# Shaping a nanobody against an HxlR-type protein

The target is an HTH hxlR-type domain-containing protein from Actinomycetes: MTRSRAQDPDVCGVTAAIAVIDGKWKTSLLWLLESGPHRPAELRRRLPGLSEKVLTQALREMAEDGLVHREVYDVLPPKTVYTLTGLGRDLSEALGPVSDWGHGHLDRLREREREREAAS

The starting binder is a nanobody: EVQLVESGGGLVQTGGSLRLSCTASGSISRFFFIGWYRQVPGTQYELVAGILADDILIYEDSVKGRFTISRDNAKNTLYLQMNSLKPEDTGMYYCAGRRFGYRDASWGQGTQVTVSS

Co-folded model of the target and the binder:
């Protein structure tokens, strides 16, 4: 787990950025929270296969990294809502070019596979 | 920019089925989210079904169990199989996709679905 490197004040910026999105579910959680506030049950309903334990841990880590804000309403029963912060939105936008690069890489791999098939 | 074109809409009786297609001018795998929205005149656009992060299927509650979203990456085509159609499913259906980290969405021009009672 690379979370401790994200909190090191001397870590380089790319290492810190990679560390805060480390884990299977955080990009999907960023995506969903861009559309507005969500309760944990709503996030689980939209993300099949995401357990309550894993969601709770991911949201806790994202809150510690400043990407989401956890609001607890003092009602009965207590209600918890997560929202995306400005920092979280900035991170999501910064990942756009990285996603573009990843897609271009996948296109190159598909081209290499076609070349191998044509040569066989 | 990827262009999206819907087809397969039409008039169908309650209980019937339709299959919508959305063909893209480029790879639909570039979208972190791609899905179907619908609009009844005078209302907001509603998400009907979508594919998030390549393999997470999202459905509006009122269509779950009746509609099935799928895609064929080799054909750059997204599908919506609509079964057990009801009059309240009537509306203009749009295919839309967004890349991760960008606010701009690609939208098709829409295909009309009309379910008669």
């Amino acid at each position: 787990m690379t979370r401790s490197r994200a909190q090191d004040p001397d870590v380089c910026g790319v290492t810190a950025a990679i560390a805060v999105i480390d884990g299977k579910w955080k990009t999907s959680l960023l995506w969903l929270l861009e559309s507005g506030p969500h309760r944990p049950a709503e996030l689980r309903r939209r993300l099949p296969g995401l357990s309550e334990k894993v969601l709770t841990q991911a949201l806790r880590e994202m809150a510690e990294d400043g990407l989401v804000h956890r609001e607890v309403y003092d009602v009965l029963p207590p209600k918890t809502v997560y929202t995306l912060t400005g920092l979280g939105r900035d991170l999501s936008e910064a990942l756009g070019p990285v996603s573009d690069w990843g897609h271009g890489h996948l296109d190159r791999l598909r081209e290499r596979e076609r070349e191998r098939e044509a040569a066989s | 920019e990827v262009q999206l074109v819907e087809s397969g809409g039409g008039l169908v009786q309650t209980g019937g089925s339709l299959r919508l297609s959305c063909t893209a001018s480029g790879s639909i795998s570039r979208f972190f989210f791609i899905g179907w929205y619908r609009q009844v005149p005078g209302t907001q656009y509603e998400l009907v079904a979508g594919i998030l992060a390549d393999d997470i299927l999202i459905y509006e509650d009122s269509v779950k169990g009746r509609f099935t979203i799928s895609r064929d990456n080799a054909k750059n085509t997204l599908y919506l199989q609509m079964n057990s159609l009801k009059p309240e499913d009537t509306g203009m259906y749009y295919c839309a996709g967004r890349r991760f980290g960008y606010r701009d969405a690609s939208w098709g021009q829409g295909t009309q679905v009309t379910v008669s009672s």

The site is largely helical. The target's Trp31 lies among Thr27, Ser28, Leu30 and Leu32, with Arg46, Leu47 and Pro48 toward one side and a helix running from Ser92 to His103 on the other. All structures and binding changes here are computed, and none has been checked by measurement.

Each round changes the template, meaning the best design so far. Changed residues always belong to the binder, and numbering is sequential along each chain, rather than following an antibody scheme.

## Round 1

What do tryptophan in place of Phe33 and glutamate in place of Leu52 do to binding?

Result: They are predicted to weaken it greatly. The model finds no reliable pose. Phe33 in CDR1 and Leu52 in CDR2 both rest on target Trp31, where extra bulk or a buried charge could be costly.

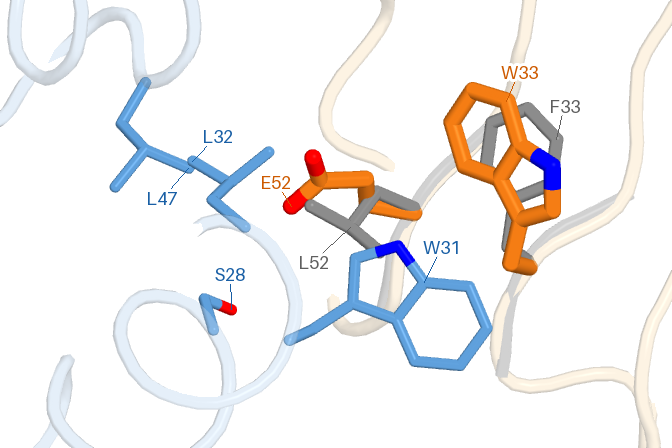
Trp33 and Glu52 overlaid on the template's pose near target Trp31 and Leu32, with old side chains gray, new ones orange and target residues blue. Only one of the repeated predictions is pictured each time, with dashes for its possible hydrogen bonds; some don't hold up in repeat predictions, and the text doesn't count them.

## Round 2

Are leucine in place of Ser27 and tyrosine in place of Phe100 beneficial?

Result: No, they are predicted to be very detrimental. Ser27 only grazes target His103, but Phe100 in CDR3 nestles among target Thr27, Leu30, Trp31, Ser92 and Leu95. That mostly nonpolar pocket may not accommodate a hydroxyl, though the variant's pose is too uncertain to tell.

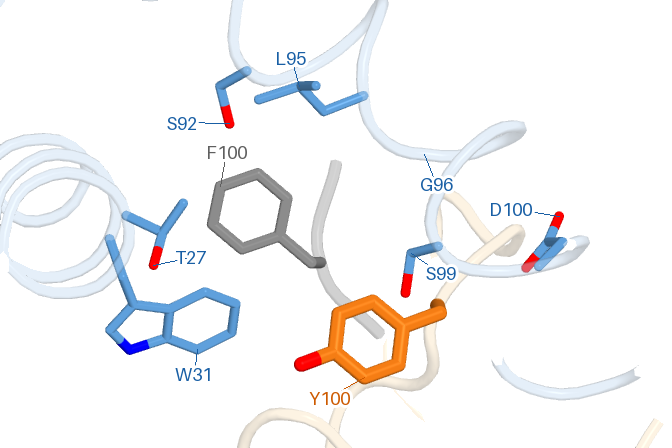
Tyr100 overlaid on the template's pose near target Trp31, Ser92 and Leu95.

## Round 3

Is the binder improved by leucine in place of both Phe33 and Phe100?

Result: It appears not; predicted binding falls sharply. Two rings leave target Trp31 together, and no dependable pose remains to show which loss matters.

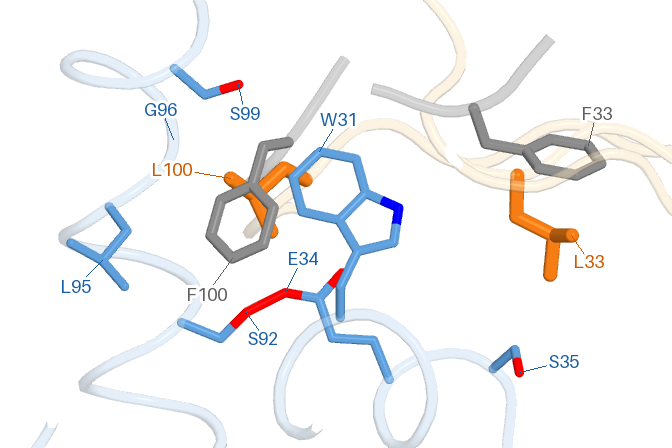
Leu33 and Leu100 beside target Trp31 and Leu95.

## Round 4

With valine in place of Leu52 and histidine in place of Arg99, how would affinity compare?

Result: Much lower predicted affinity, without a settled pose. Valine may not reach target Trp31 and Leu32, while the mostly neutral histidine is unlikely to keep Arg99's salt bridge to target Asp100.

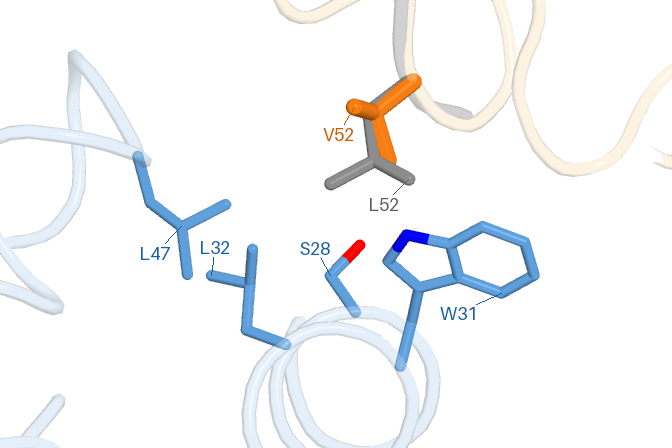
Val52 overlaid on the template's pose near target Trp31 and Leu32.

## Round 5

What follows from tyrosine in place of Leu57 and tryptophan in place of Phe100?

Result: Predicted engagement is far weaker. Leu57 merely brushes target Pro48, so suspicion falls on the larger ring crowding Phe100's pocket. No trustworthy pose confirms this.

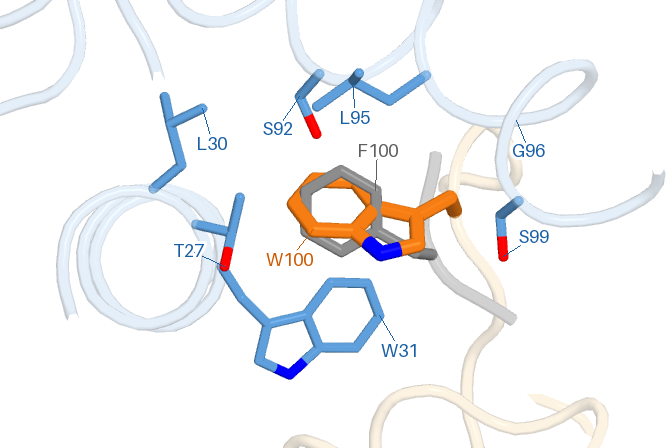
Trp100 among target Thr27, Leu30, Trp31 and Leu95.

## Round 6

Do methionine in place of Phe32 and threonine in place of Ile34 help?

Result: No, the model strongly disfavors them and cannot place the binder securely. Phe32 lies against target Thr27, Ser28 and Trp31, which a flexible chain may cover less well. Ile34 makes no lasting contact but could support the fold.

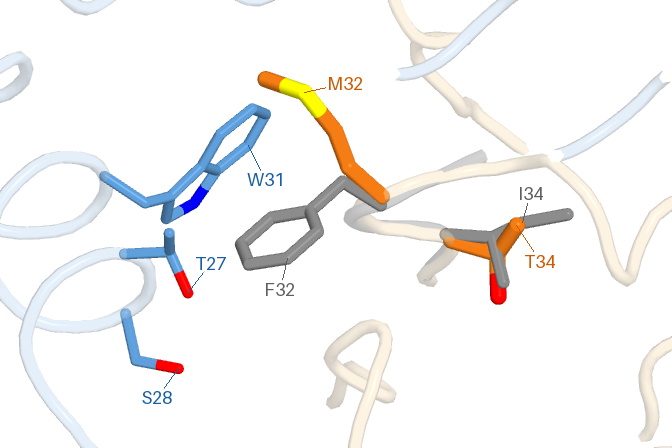
Met32 and Thr34 overlaid on the template's pose near target Thr27, Ser28 and Trp31.

## Round 7

Is the binder better with methionine in place of Phe32 and valine in place of Ile56?

Result: It appears not; predicted binding is far worse, with no clear pose. Valine shortens the side chain touching target Leu47. Two poor variants now share Met32, suggesting the missing ring matters.

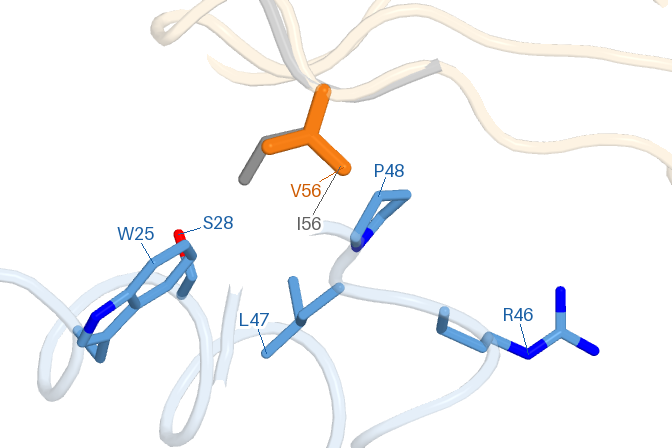
Val56 overlaid on the template's pose near target Trp25 and Leu47.

## Round 8

Imagine tyrosine in place of Arg30 and histidine in place of Phe100. How would affinity compare?

Result: Far lower, by prediction, and the pose is unresolved. Arg30 leans on target His103 and pairs with target Asp107. Tyrosine removes that charge, while histidine brings polar nitrogens to a pocket that probably prefers hydrocarbon.

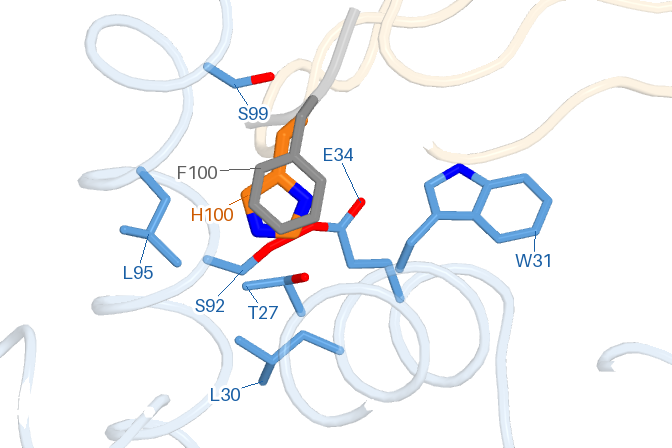
His100 among target Leu30, Trp31 and Leu95.

## Round 9

What happens with tyrosine in place of Phe33 and phenylalanine in place of Leu52?

Result: A large predicted loss of binding. Both side chains grow beside target Trp31. Crowding is plausible, although no convincing pose emerges.

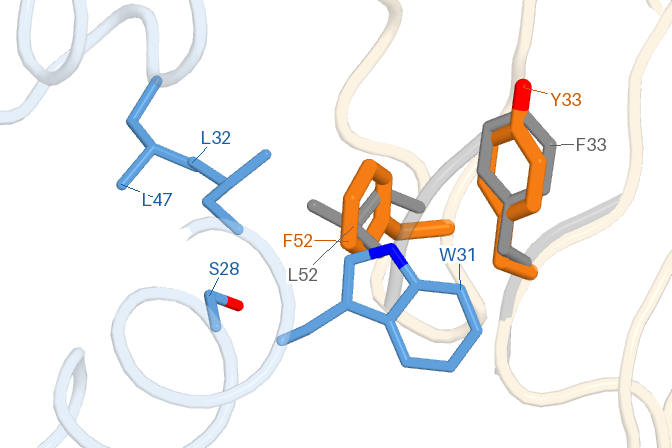
Tyr33 and Phe52 overlaid on the template's pose near target Trp31 and Leu32.

## Round 10

Are tyrosine in place of Ser29 and proline in place of Ala53 beneficial?

Result: No, they are predicted to be detrimental. Where serine skimmed target His103 and Arg110, Tyr29 makes a backbone hydrogen bond to the first and lies against the second. Pro53, like alanine, just grazes target Ser28, and the binder's Ile56 gains target Trp25. These added contacts do not explain the decline.

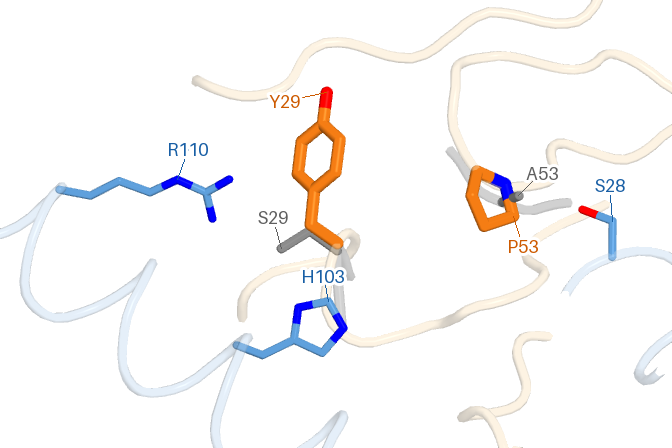
Tyr29 and Pro53 with target Ser28, His103 and Arg110.

## Round 11

Is the binder improved by lysine in place of Arg30 and methionine in place of Phe100?

Result: It appears not; modelled binding drops steeply, leaving the pose uncertain. Lysine keeps a charge for target Asp107 and methionine stays hydrophobic, but both lose a flat group, so shape may matter.

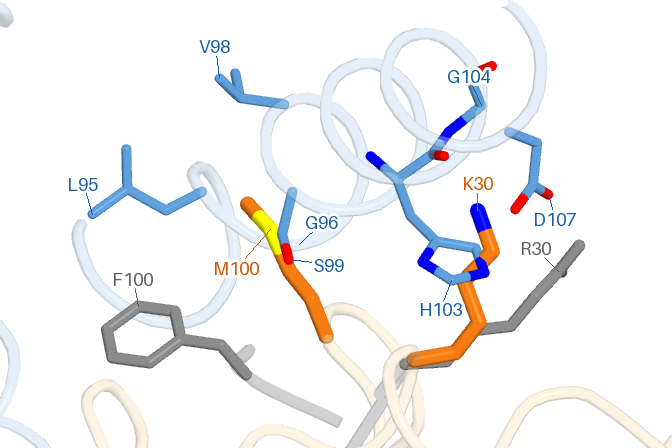
Lys30 and Met100 overlaid on the template's pose near target Leu95, His103 and Asp107.

## Round 12

With valine in place of Ser29 and glycine in place of Arg98, how would affinity compare?

Result: Higher predicted affinity, and this becomes the template. Val29 only brushes target His103, and Gly98 gives up most of arginine's contact with target Trp31. The binder's Ile56 gains target Trp25, but it also did so in round 10. Glycine may let CDR3 settle better, though neither change is tested alone.

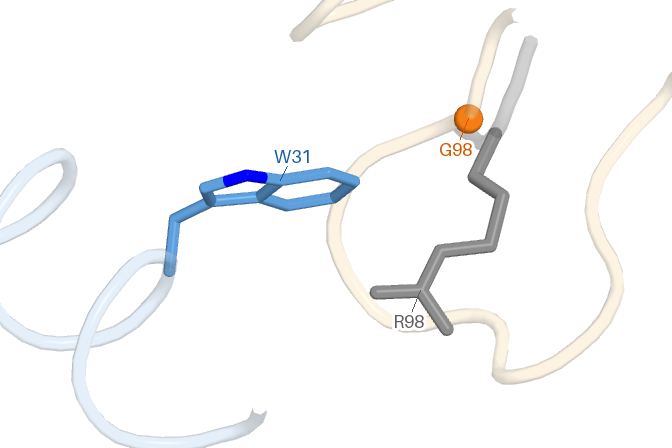
Gly98 in place of arginine beside target Trp31.

## Round 13

What do methionine in place of Ile56 and threonine in place of Phe100 do?

Result: They are expected to weaken engagement greatly. The binder shifts to a different pose: position 56 leaves target Trp25 and Leu47 for target Tyr73, Lys79 and Val81. Thr100 holds no steady contact, as if too small and polar to anchor CDR3.

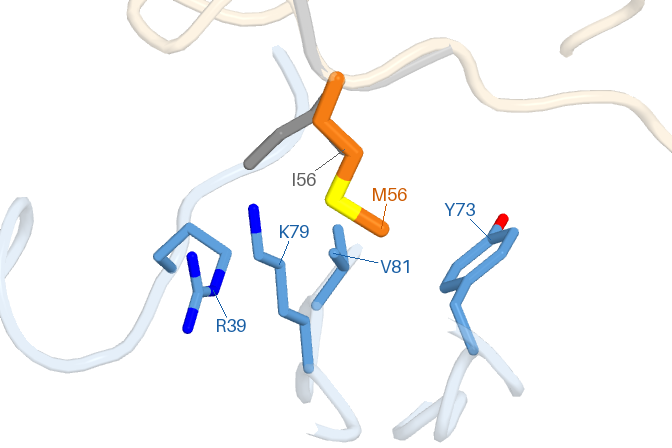
Met56 near target Tyr73, Lys79 and Val81, with the old binder laid onto the new pose.

## Round 14

Do serine in place of Val29 and leucine in place of Phe100 help?

Result: No, predicted binding declines. Position 29 grazes target His103 either way. Leu100 keeps target Thr27, Trp31 and Leu95 but loses Leu30 and Ser92, suggesting that it fills the pocket only partly.

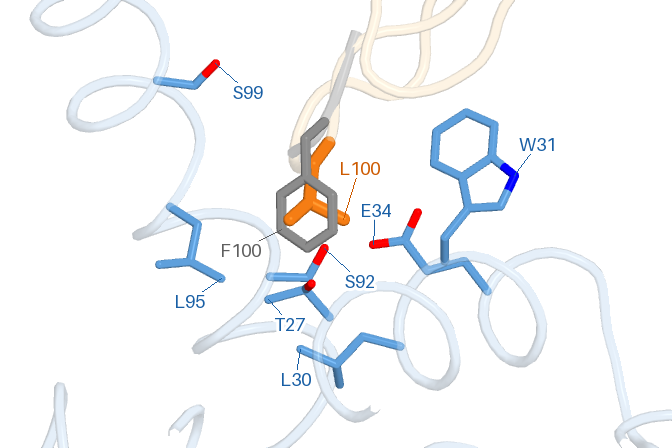
Leu100 among target Thr27, Leu30, Trp31, Ser92 and Leu95.

## Round 15

Is the binder better with tryptophan in place of Leu52 and valine in place of Leu57?

Result: It appears not; predicted binding is much worse, with no reliable pose. Leu57 hardly reaches target Pro48, so the likelier problem is a bulky ring against target Trp31 and Leu32.

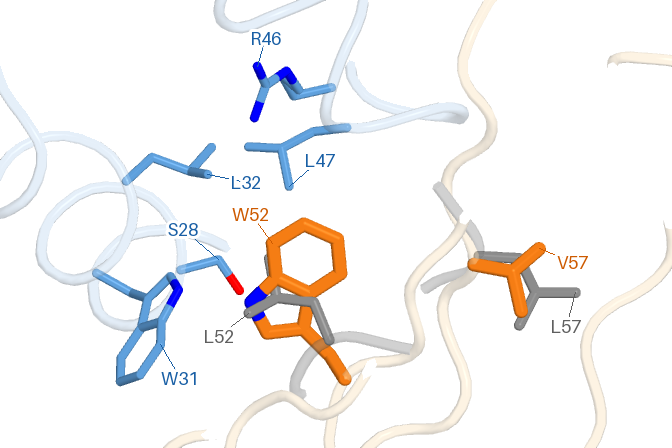
Trp52 and Val57 overlaid on the template's pose near target Trp31, Leu32 and Leu47.

## Round 16

Imagine leucine in place of both Phe32 and Ile58. How would affinity compare?

Result: Much lower predicted affinity, and no stable placement. Ile58 in CDR2 rests on target Arg46, and leucine only moves its branch. Losing Phe32's ring against target Thr27, Ser28 and Trp31 seems the greater disturbance.

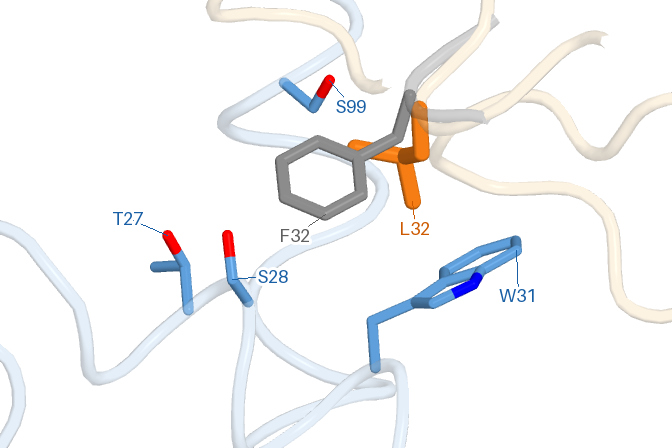
Leu32 overlaid on the template's pose near target Thr27, Ser28 and Trp31.

## Round 17

What follows from tyrosine in place of Phe33 and lysine in place of Leu52?

Result: Binding is predicted to be far weaker, again with an uncertain pose. Both changes add polarity where the template presses nonpolar side chains onto target Trp31, and either could be responsible.

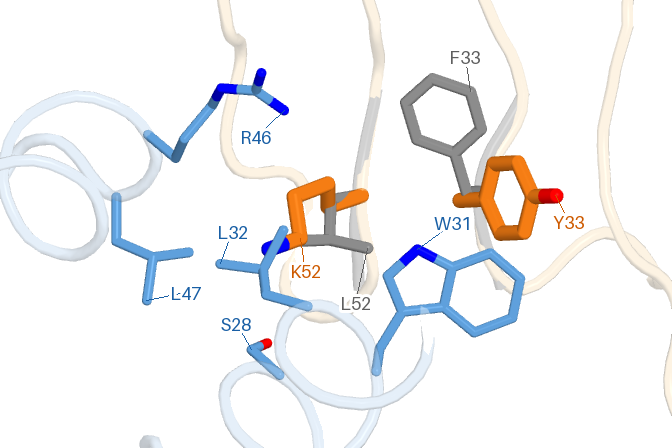
Tyr33 and Lys52 overlaid on the template's pose near target Trp31 and Leu32.

## Round 18

Are leucine in place of Phe33 and methionine in place of Ile58 beneficial?

Result: Yes, the prediction improves, and this becomes the template. Leu33 still meets target Trp31, and Met58 still lies on target Arg46. With the same partners, a better fit is only an inference. Leu33 is evidently tolerated here, which points toward Leu100 as the trouble in round 3.

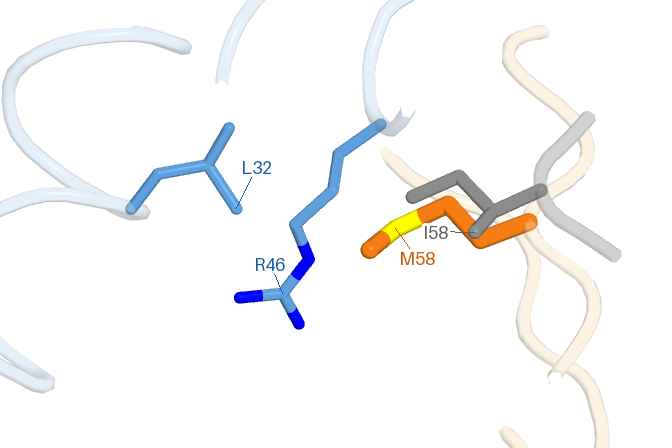
Met58 beside target Leu32 and Arg46.

## Round 19

Is the binder improved by alanine in place of Gly101 and lysine in place of Arg103?

Result: It appears not; predicted binding falls sharply, without a credible pose. Gly101 skims target Ser92, Glu93 and Gly96, and Arg103 now only grazes Glu93. An added methyl might crowd the helix or restrict the CDR3 backbone.

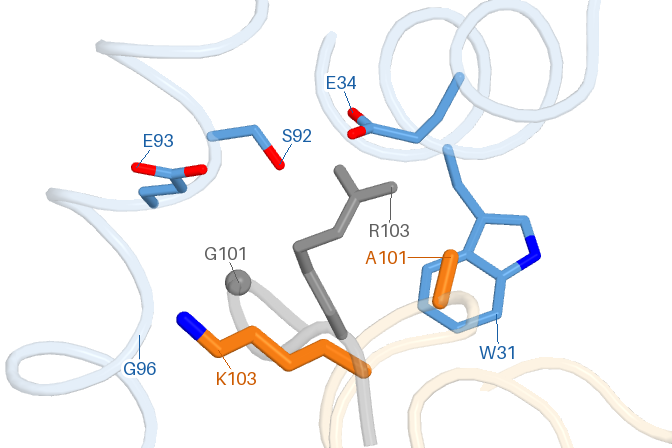
Ala101 and Lys103 overlaid on the template's pose near target Ser92, Glu93 and Gly96.

## What this target wants

The best design comes from round 18 and carries Val29, Leu33, Met58 and Gly98. It is predicted to bind far better than the start, with moderate confidence in its interface: EVQLVESGGGLVQTGGSLRLSCTASGSIVRFFLIGWYRQVPGTQYELVAGILADDILMYEDSVKGRFTISRDNAKNTLYLQMNSLKPEDTGMYYCAGGRFGYRDASWGQGTQVTVSS

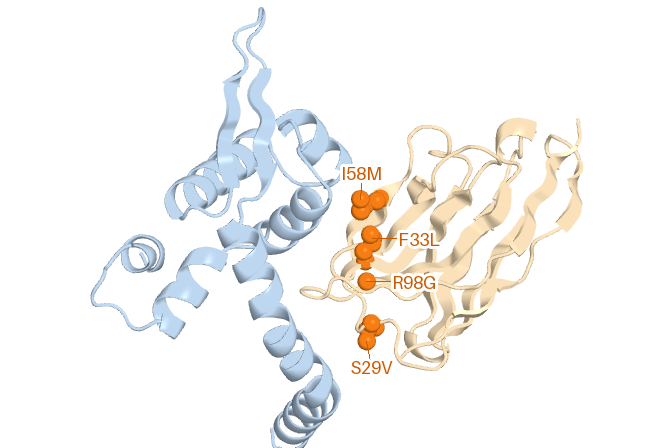
The final complex, with the target pale blue, the binder pale orange and side chains that differ from the start as orange spheres.

The predictions favor a nonpolar cluster around target Trp31: phenylalanine at binder positions 32 and 100, and leucine at 33 and 52. Phe100 also reaches target Thr27, Leu30, Ser92 and Leu95. Beside this cluster, hydrophobic Ile56 covers target Trp25 and Leu47, and Met58 lies along target Arg46.

On the other side, the binder's Arg99 forms a salt bridge with target Asp100, its Tyr102 hydrogen-bonds to the same residue, and its Arg30 rests on target His103. The models also favor Val29 together with Gly98.

Changes always come in pairs, so individual blame is uncertain. Still, the predictions argue against replacing Phe32, Leu52 or Phe100, against larger rings at 33, and against adding charge at 52. They favor close fit around Trp31, and extra contacts elsewhere do not guarantee a better design.